Client: A phenylalanine on a strand, next to an acidic helix, marks this site on a DUF1816 domain-containing protein from Cyanobacteriota.

Target: MRLLDRIKQAFAGFRVVQETDWWVEIITTKPRCTYYFGPFSTHDEAKAAYPGYVEDLDSEGAQGITIVIKRCQPTELTICAEEEMQAD

Starting minibinder: NAAAGGLGVSEREFEEMKKHARRHVKALVRERPDLRYELEARYPEPGREAIFSLTLERREGGRTRLAASITVTVRSQEQFRPFAAHITLLIRQ

Predicted complex (target, then binder):
Amino acid sequence: MRLLDRIKQAFAGFRVVQETDWWVEIITTKPRCTYYFGPFSTHDEAKAAYPGYVEDLDSEGAQGITIVIKRCQPTELTICAEEEMQAD
Amino acid sequence: NAAAGGLGVSEREFEEMKKHARRHVKALVRERPDLRYELEARYPEPGREAIFSLTLERREGGRTRLAASITVTVRSQEQFRPFAAHITLLIRQ
């Protein structure tokens, strides 16, 4: 089976993430994580969506929430420090 | 790398992916009262694969119809990203 055929088939049902796309980046201090939600075609779309992410994280007890809406191409969508936070 | 054939999703990664997808869909549909959704996450073989399914229904003119249905098998963050991006496209447009 040809590699090119596999690449074409992988794109048939999915939109390719673009450099111009906007993402909601959320950083929390507890748990120590970085989240990327997106992609969005415009800044306003990302801005309209981010309160829902924050409300959900806040309801689960996340602390130190910082939000940045930016253009980027994240490779991982959730990045957490593992057990450094097990001080108790 | 030859270890690529041994890729798998750990229990910790599965829980993170599940939470991510749930937060993503929930936030996107918050502004869409015409949409209903069901997100299912399964982990039938721990350490190997996760399965995510999203079903969207749209209410139009007092009727509900299937708008989209997608199921993916995920073995890594690289395979999860296209699923998360596709959720955005299905809901935001």

Consultant: That is the target's Phe37. The binder's first helix lies across it and the acidic helix, while its second meets nearby loops. All structures and binding effects here are computed by a model, not measured. Each round is compared with the incumbent, the best design so far.

Client: Round one is H20R+A85E. Binder His20 rests against target Phe37 and Leu77 and hydrogen-bonds to Thr78 and the Tyr36 and Leu77 backbones. Binder Ala85 touches target Pro39.

Consultant: The pair is predicted to destabilize the complex greatly, and no reliable pose emerges. Arginine may disrupt those hydrogen bonds, or glutamate may suit the proline poorly.

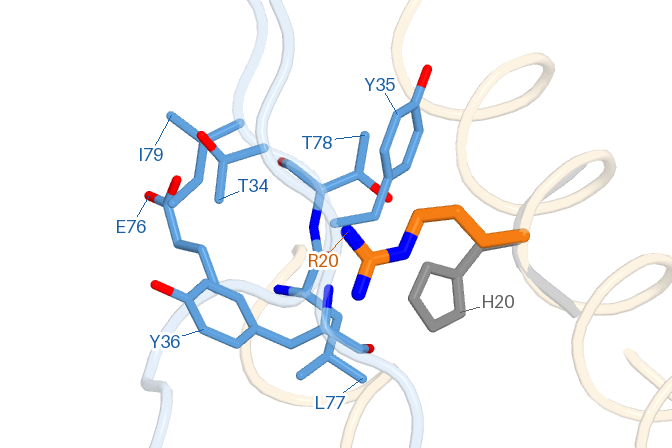
H20R overlaid on the earlier pose (old side chain gray, new orange), with target Tyr36, Leu77 and Thr78 in blue. Throughout, dashed lines are the polar contacts of just the one model drawn; only those that persist from model to model count as bonds in the text.

Client: What about H24W+K26H? Binder His24 touches target Phe37, Gly38 and Tyr53, hydrogen-bonding to Tyr53 and the Gly38 backbone. Binder Lys26 forms a salt bridge with target Asp56.

Consultant: The modelled interaction gets much weaker, leaving the binder's placement uncertain. Tryptophan may be too bulky, and a mostly uncharged histidine would forfeit the salt bridge. Either could be responsible.

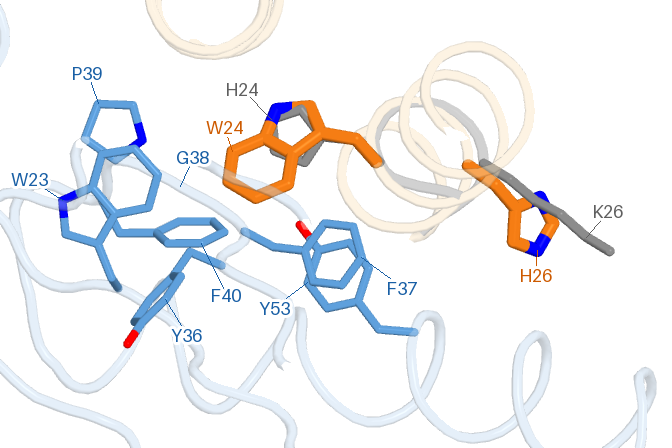
H24W+K26H overlaid on the earlier pose, with target Phe37, Gly38 and Tyr53.

Client: S53A changes a binder strand residue with no consistent target contact.

Consultant: It is predicted to be neutral. Alanine makes no lasting contact either, which probably explains why.

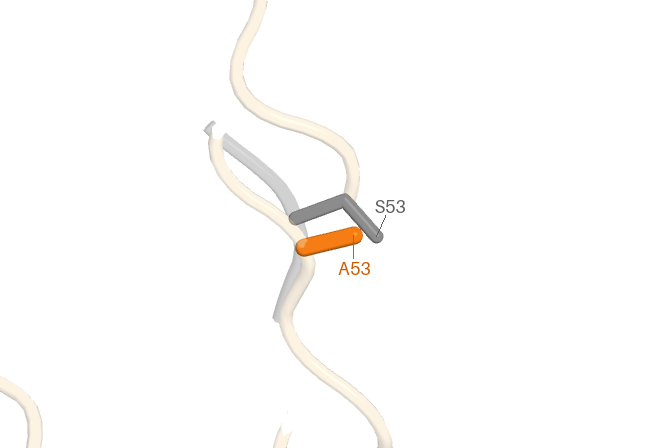
S53A, with no target residue near enough to draw.

Client: And H24F+L28Y? Binder His24 has its bonds to target Gly38 and Tyr53, and binder Leu28 leans on target Phe40.

Consultant: This is computed to be unfavorable. There is no trustworthy pose, but phenylalanine cannot supply histidine's hydrogen bonds, and the larger tyrosine may contribute too.

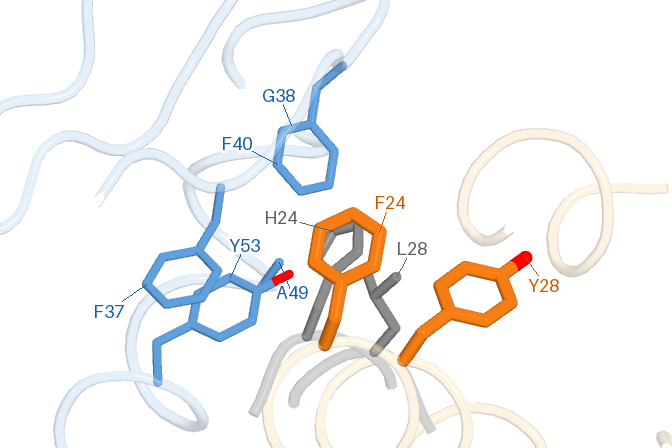
H24F+L28Y beside target Gly38, Phe40 and Tyr53.

Client: H20F alone replaces the histidine bonded to target Tyr36, Leu77 and Thr78.

Consultant: It is predicted to diminish binding sharply, with no dependable placement. That suggests a ring is insufficient here without histidine's polar nitrogens or compact size.

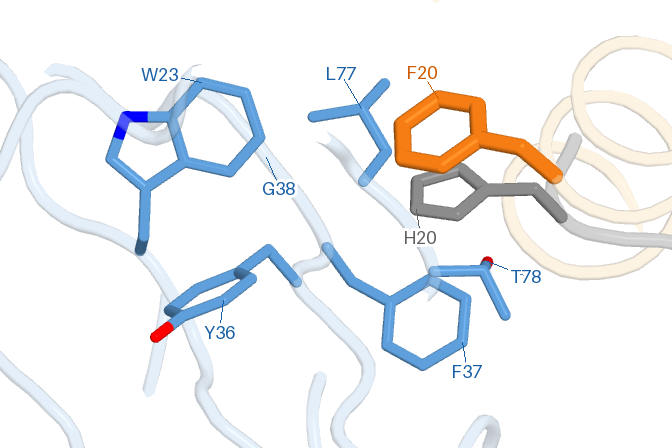
H20F among target Tyr36, Phe37, Leu77 and Thr78.

Client: In R12L, the old arginine hydrogen-bonds to the target's Cys80 backbone and touches Glu82.

Consultant: The modelled interaction stays about the same. Leucine keeps neither contact, so both appear dispensable. The starting design remains the incumbent.

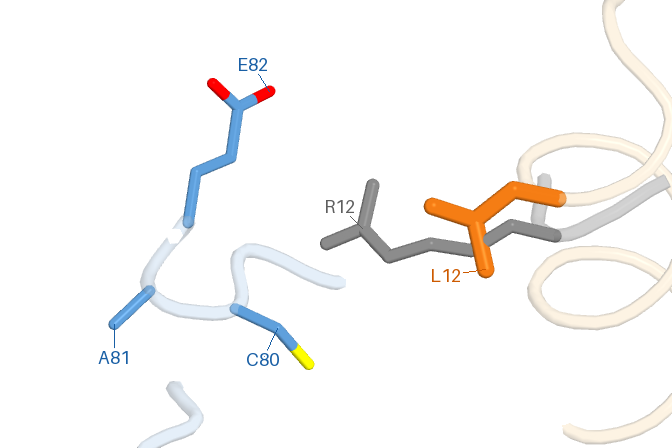
R12L near target Cys80, Ala81 and Glu82.

Client: E31M alters a first-helix glutamate that has no regular partner on the target.

Consultant: It is predicted to boost binding greatly, and this variant becomes the incumbent. Met31 settles against target Ala48 and Ala49. Their methyl groups offer a small nonpolar patch, which a flexible hydrophobic chain probably covers better than a carboxylate can.

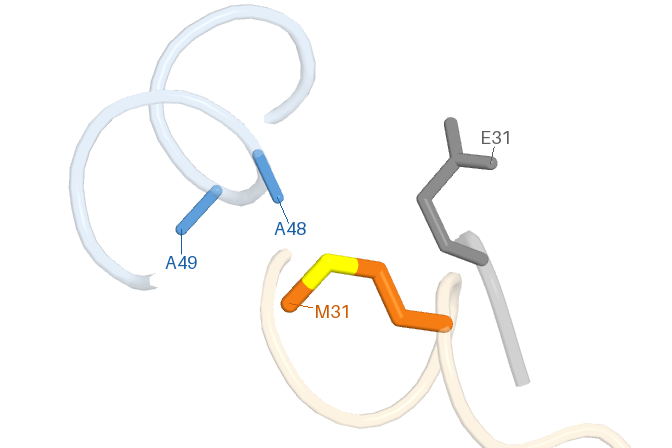
E31M beside target Ala48 and Ala49.

Client: With Met31 in place, what does H20V+A67L do? Binder His20 bonds to target Tyr36, Leu77 and Thr78, while Ala67, on a binder strand, has no persistent contact.

Consultant: The combination is computed to be highly unfavorable, and its pose is unresolved. Valine cannot make histidine's side-chain bonds, although an effect of Leu67 cannot be excluded.

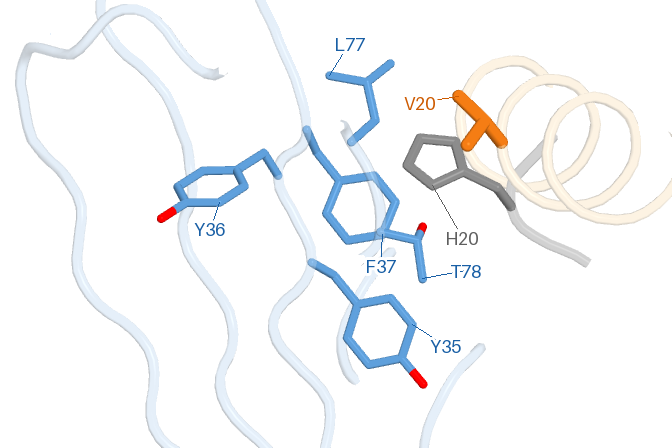
H20V with target Tyr36, Phe37, Leu77 and Thr78.

Client: L90F sits in the binder's second helix, where leucine has no stable hold on the target.

Consultant: The modelled interaction gets far weaker. Phenylalanine gains no hold either, so the contacts do not explain this result.

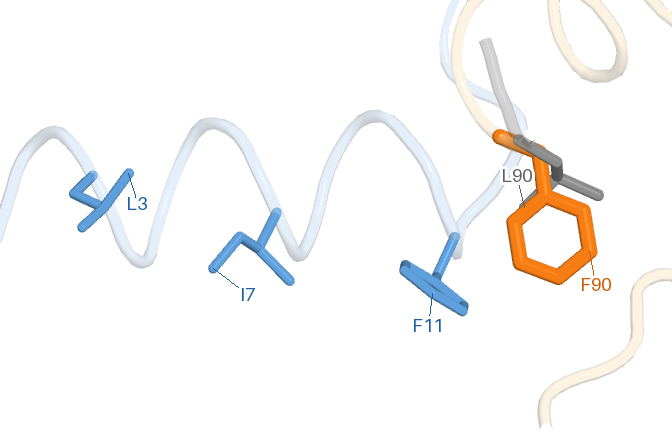
L90F with target Leu3, Ile7 and Phe11.

Client: How about E16Q? The binder's glutamate lies against target Thr78.

Consultant: It is predicted to stabilize the complex and is carried forward. Gln16 still touches Thr78. Elsewhere, binder Arg12 regains its bond to target Cys80, while binder Arg22 and Thr88 lose contacts with target Glu60 and Pro39, respectively. A neutral amide may suit this acidic target better than another negative charge.

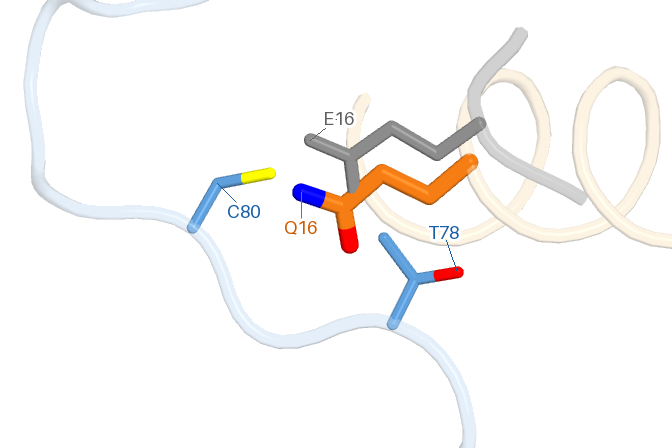
E16Q near target Thr78 and Cys80.

Client: P82M+H86I changes second-helix residues, neither in sustained contact with the target.

Consultant: Together they are predicted to be beneficial, and both join the incumbent. Neither new side chain engages the target steadily. Binder Arg22 gains salt bridges to target Asp56 and Glu60, and binder Arg81 bonds to the target's Thr75 backbone, though binder His24 and Thr88 lose contacts with target Phe37 and Gly38, respectively. Removing proline might steady the helix, but the credit cannot be divided.

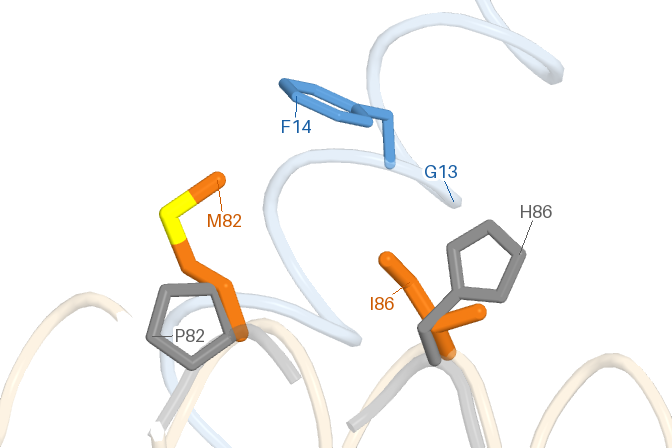
P82M+H86I with target Gly13 and Phe14.

Client: Q77N shortens a binder side chain that touches target Glu76.

Consultant: Predicted binding hardly moves, so Gln77 stays. Asparagine reaches the same partner, suggesting either amide length serves.

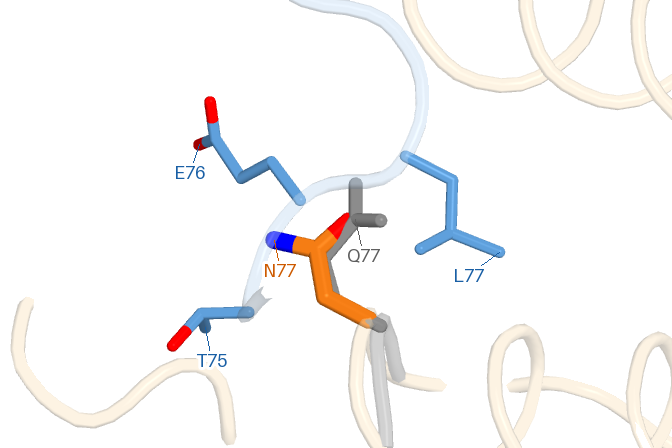
Q77N beside target Thr75, Glu76 and Leu77.

Client: What of H20R by itself, replacing the histidine that rests on target Phe37 and Leu77?

Consultant: It is predicted to be strongly deleterious, with no reliable pose. Arginine can donate hydrogen bonds, but it is long and charged. Alongside the phenylalanine and valine variants, this points to a need for histidine's particular bonding geometry.

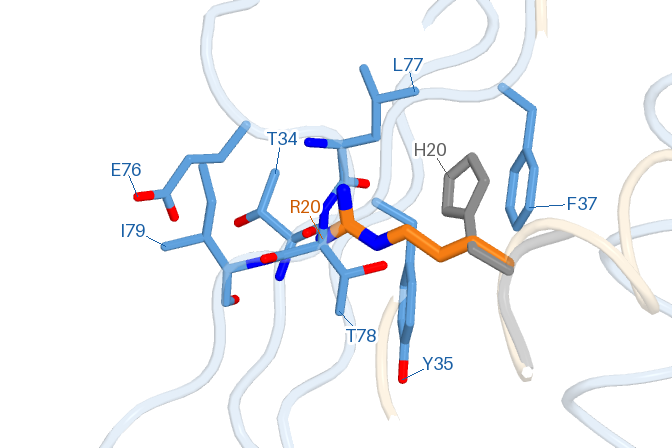
H20R overlaid on the earlier pose, with target Phe37, Leu77 and Thr78.

Client: Take R23M+A85L. Binder Arg23 touches target Phe37 and Leu57 and pairs with Asp56 and Glu60. Binder Ala85 meets target Pro39.

Consultant: The pair is computed to be neutral and is not kept. Met23 lies against target Phe37, Tyr53, Asp56 and Leu57, and Leu85 retains the Pro39 contact. Binder Lys19 picks up target Glu60, so that pairing and nonpolar contact may offset the lost salt bridges.

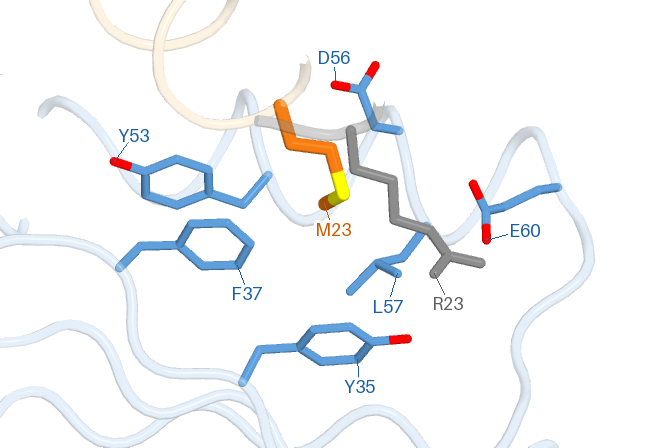
R23M among target Phe37, Tyr53, Asp56, Leu57 and Glu60.

Client: In A84W, the binder's alanine only grazes target Gly38, Pro39 and Leu77.

Consultant: This change is predicted to destabilize the complex severely. Tryptophan still only brushes those residues, while binder His20 loses its bonds to target Leu77 and Thr78, and binder Arg12 its bond to target Cys80. The rigid bulk may push the first helix out of position.

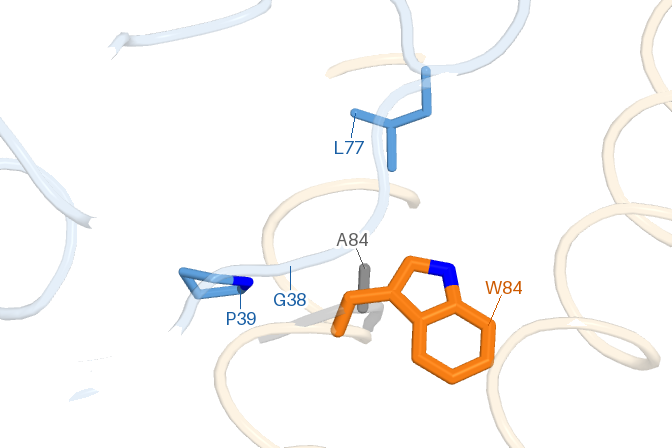
A84W with the old binder overlaid on the new pose, near target Gly38, Pro39 and Leu77.

Client: H24R replaces the binder histidine bonded to target Gly38 and Tyr53.

Consultant: The modelled interaction gets much weaker, and the pose is uncertain. As with tryptophan and phenylalanine, the likely difficulty is that nothing tried reproduces a small ring bonding to both partners.

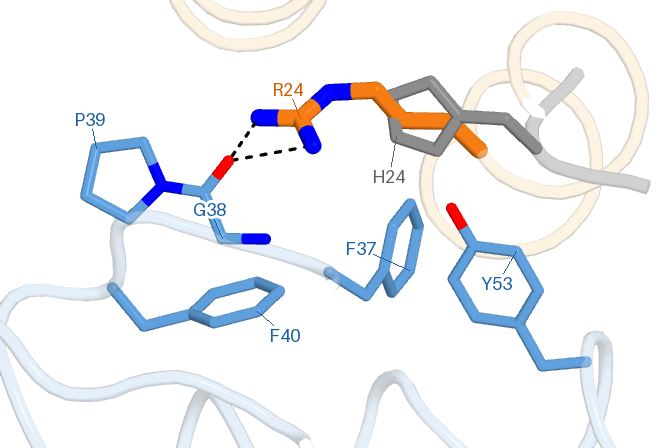
H24R overlaid on the earlier pose, with target Phe37, Gly38 and Tyr53.

Client: And K26R+A84Q? Binder Lys26 pairs with target Asp56, and binder Ala84 skims target Gly38, Pro39 and Leu77.

Consultant: They are predicted to be neutral together, so the incumbent stands. Arg26 keeps the salt bridge, while binder Arg22 and Arg23 lose theirs to Asp56. Gln84 touches target Leu77, perhaps bending to fit where tryptophan cannot.

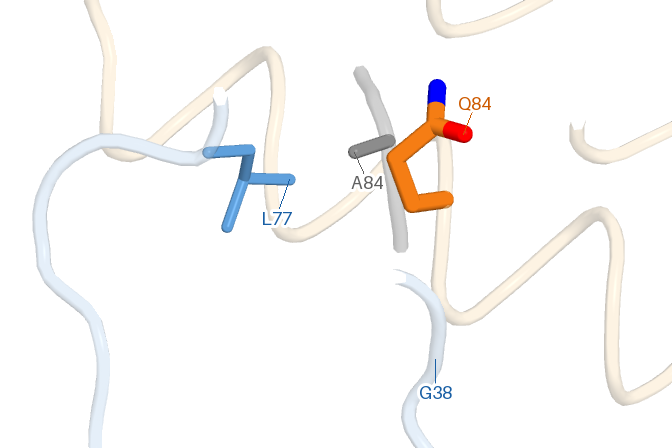
A84Q beside target Gly38 and Leu77.

Client: Which design ranks highest overall?

Consultant: The one carrying E16Q+E31M+P82M+H86I, whose modelled interaction is far stronger than the start's, with a confidently predicted interface.

Its sequence: NAAAGGLGVSEREFEQMKKHARRHVKALVRMRPDLRYELEARYPEPGREAIFSLTLERREGGRTRLAASITVTVRSQEQFRMFAAIITLLIRQ

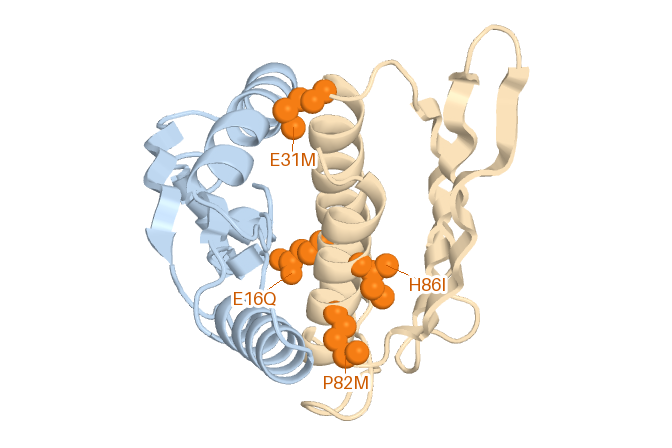
The final complex, target pale blue and binder pale orange, with side chains that differ from the start as orange spheres.

Client: So what does this target want from a binder?

Consultant: The predictions favor histidines at binder positions 20 and 24, hydrogen-bonding to the target's backbone on either side of Phe37 and to Thr78 and Tyr53. They favor a hydrophobic chain such as methionine at 31, over target Ala48 and Ala49, a neutral amide at 16, and binder Met82 and Ile86 as a pair.

Positive residues at binder positions 22, 23, 26 and 30 face the target's acidic helix, though individual salt bridges appear negotiable, and binder positions 12 and 77 tolerate the changes tried. The predictions argue against replacing either histidine, and against tryptophan at 84 or phenylalanine at 90.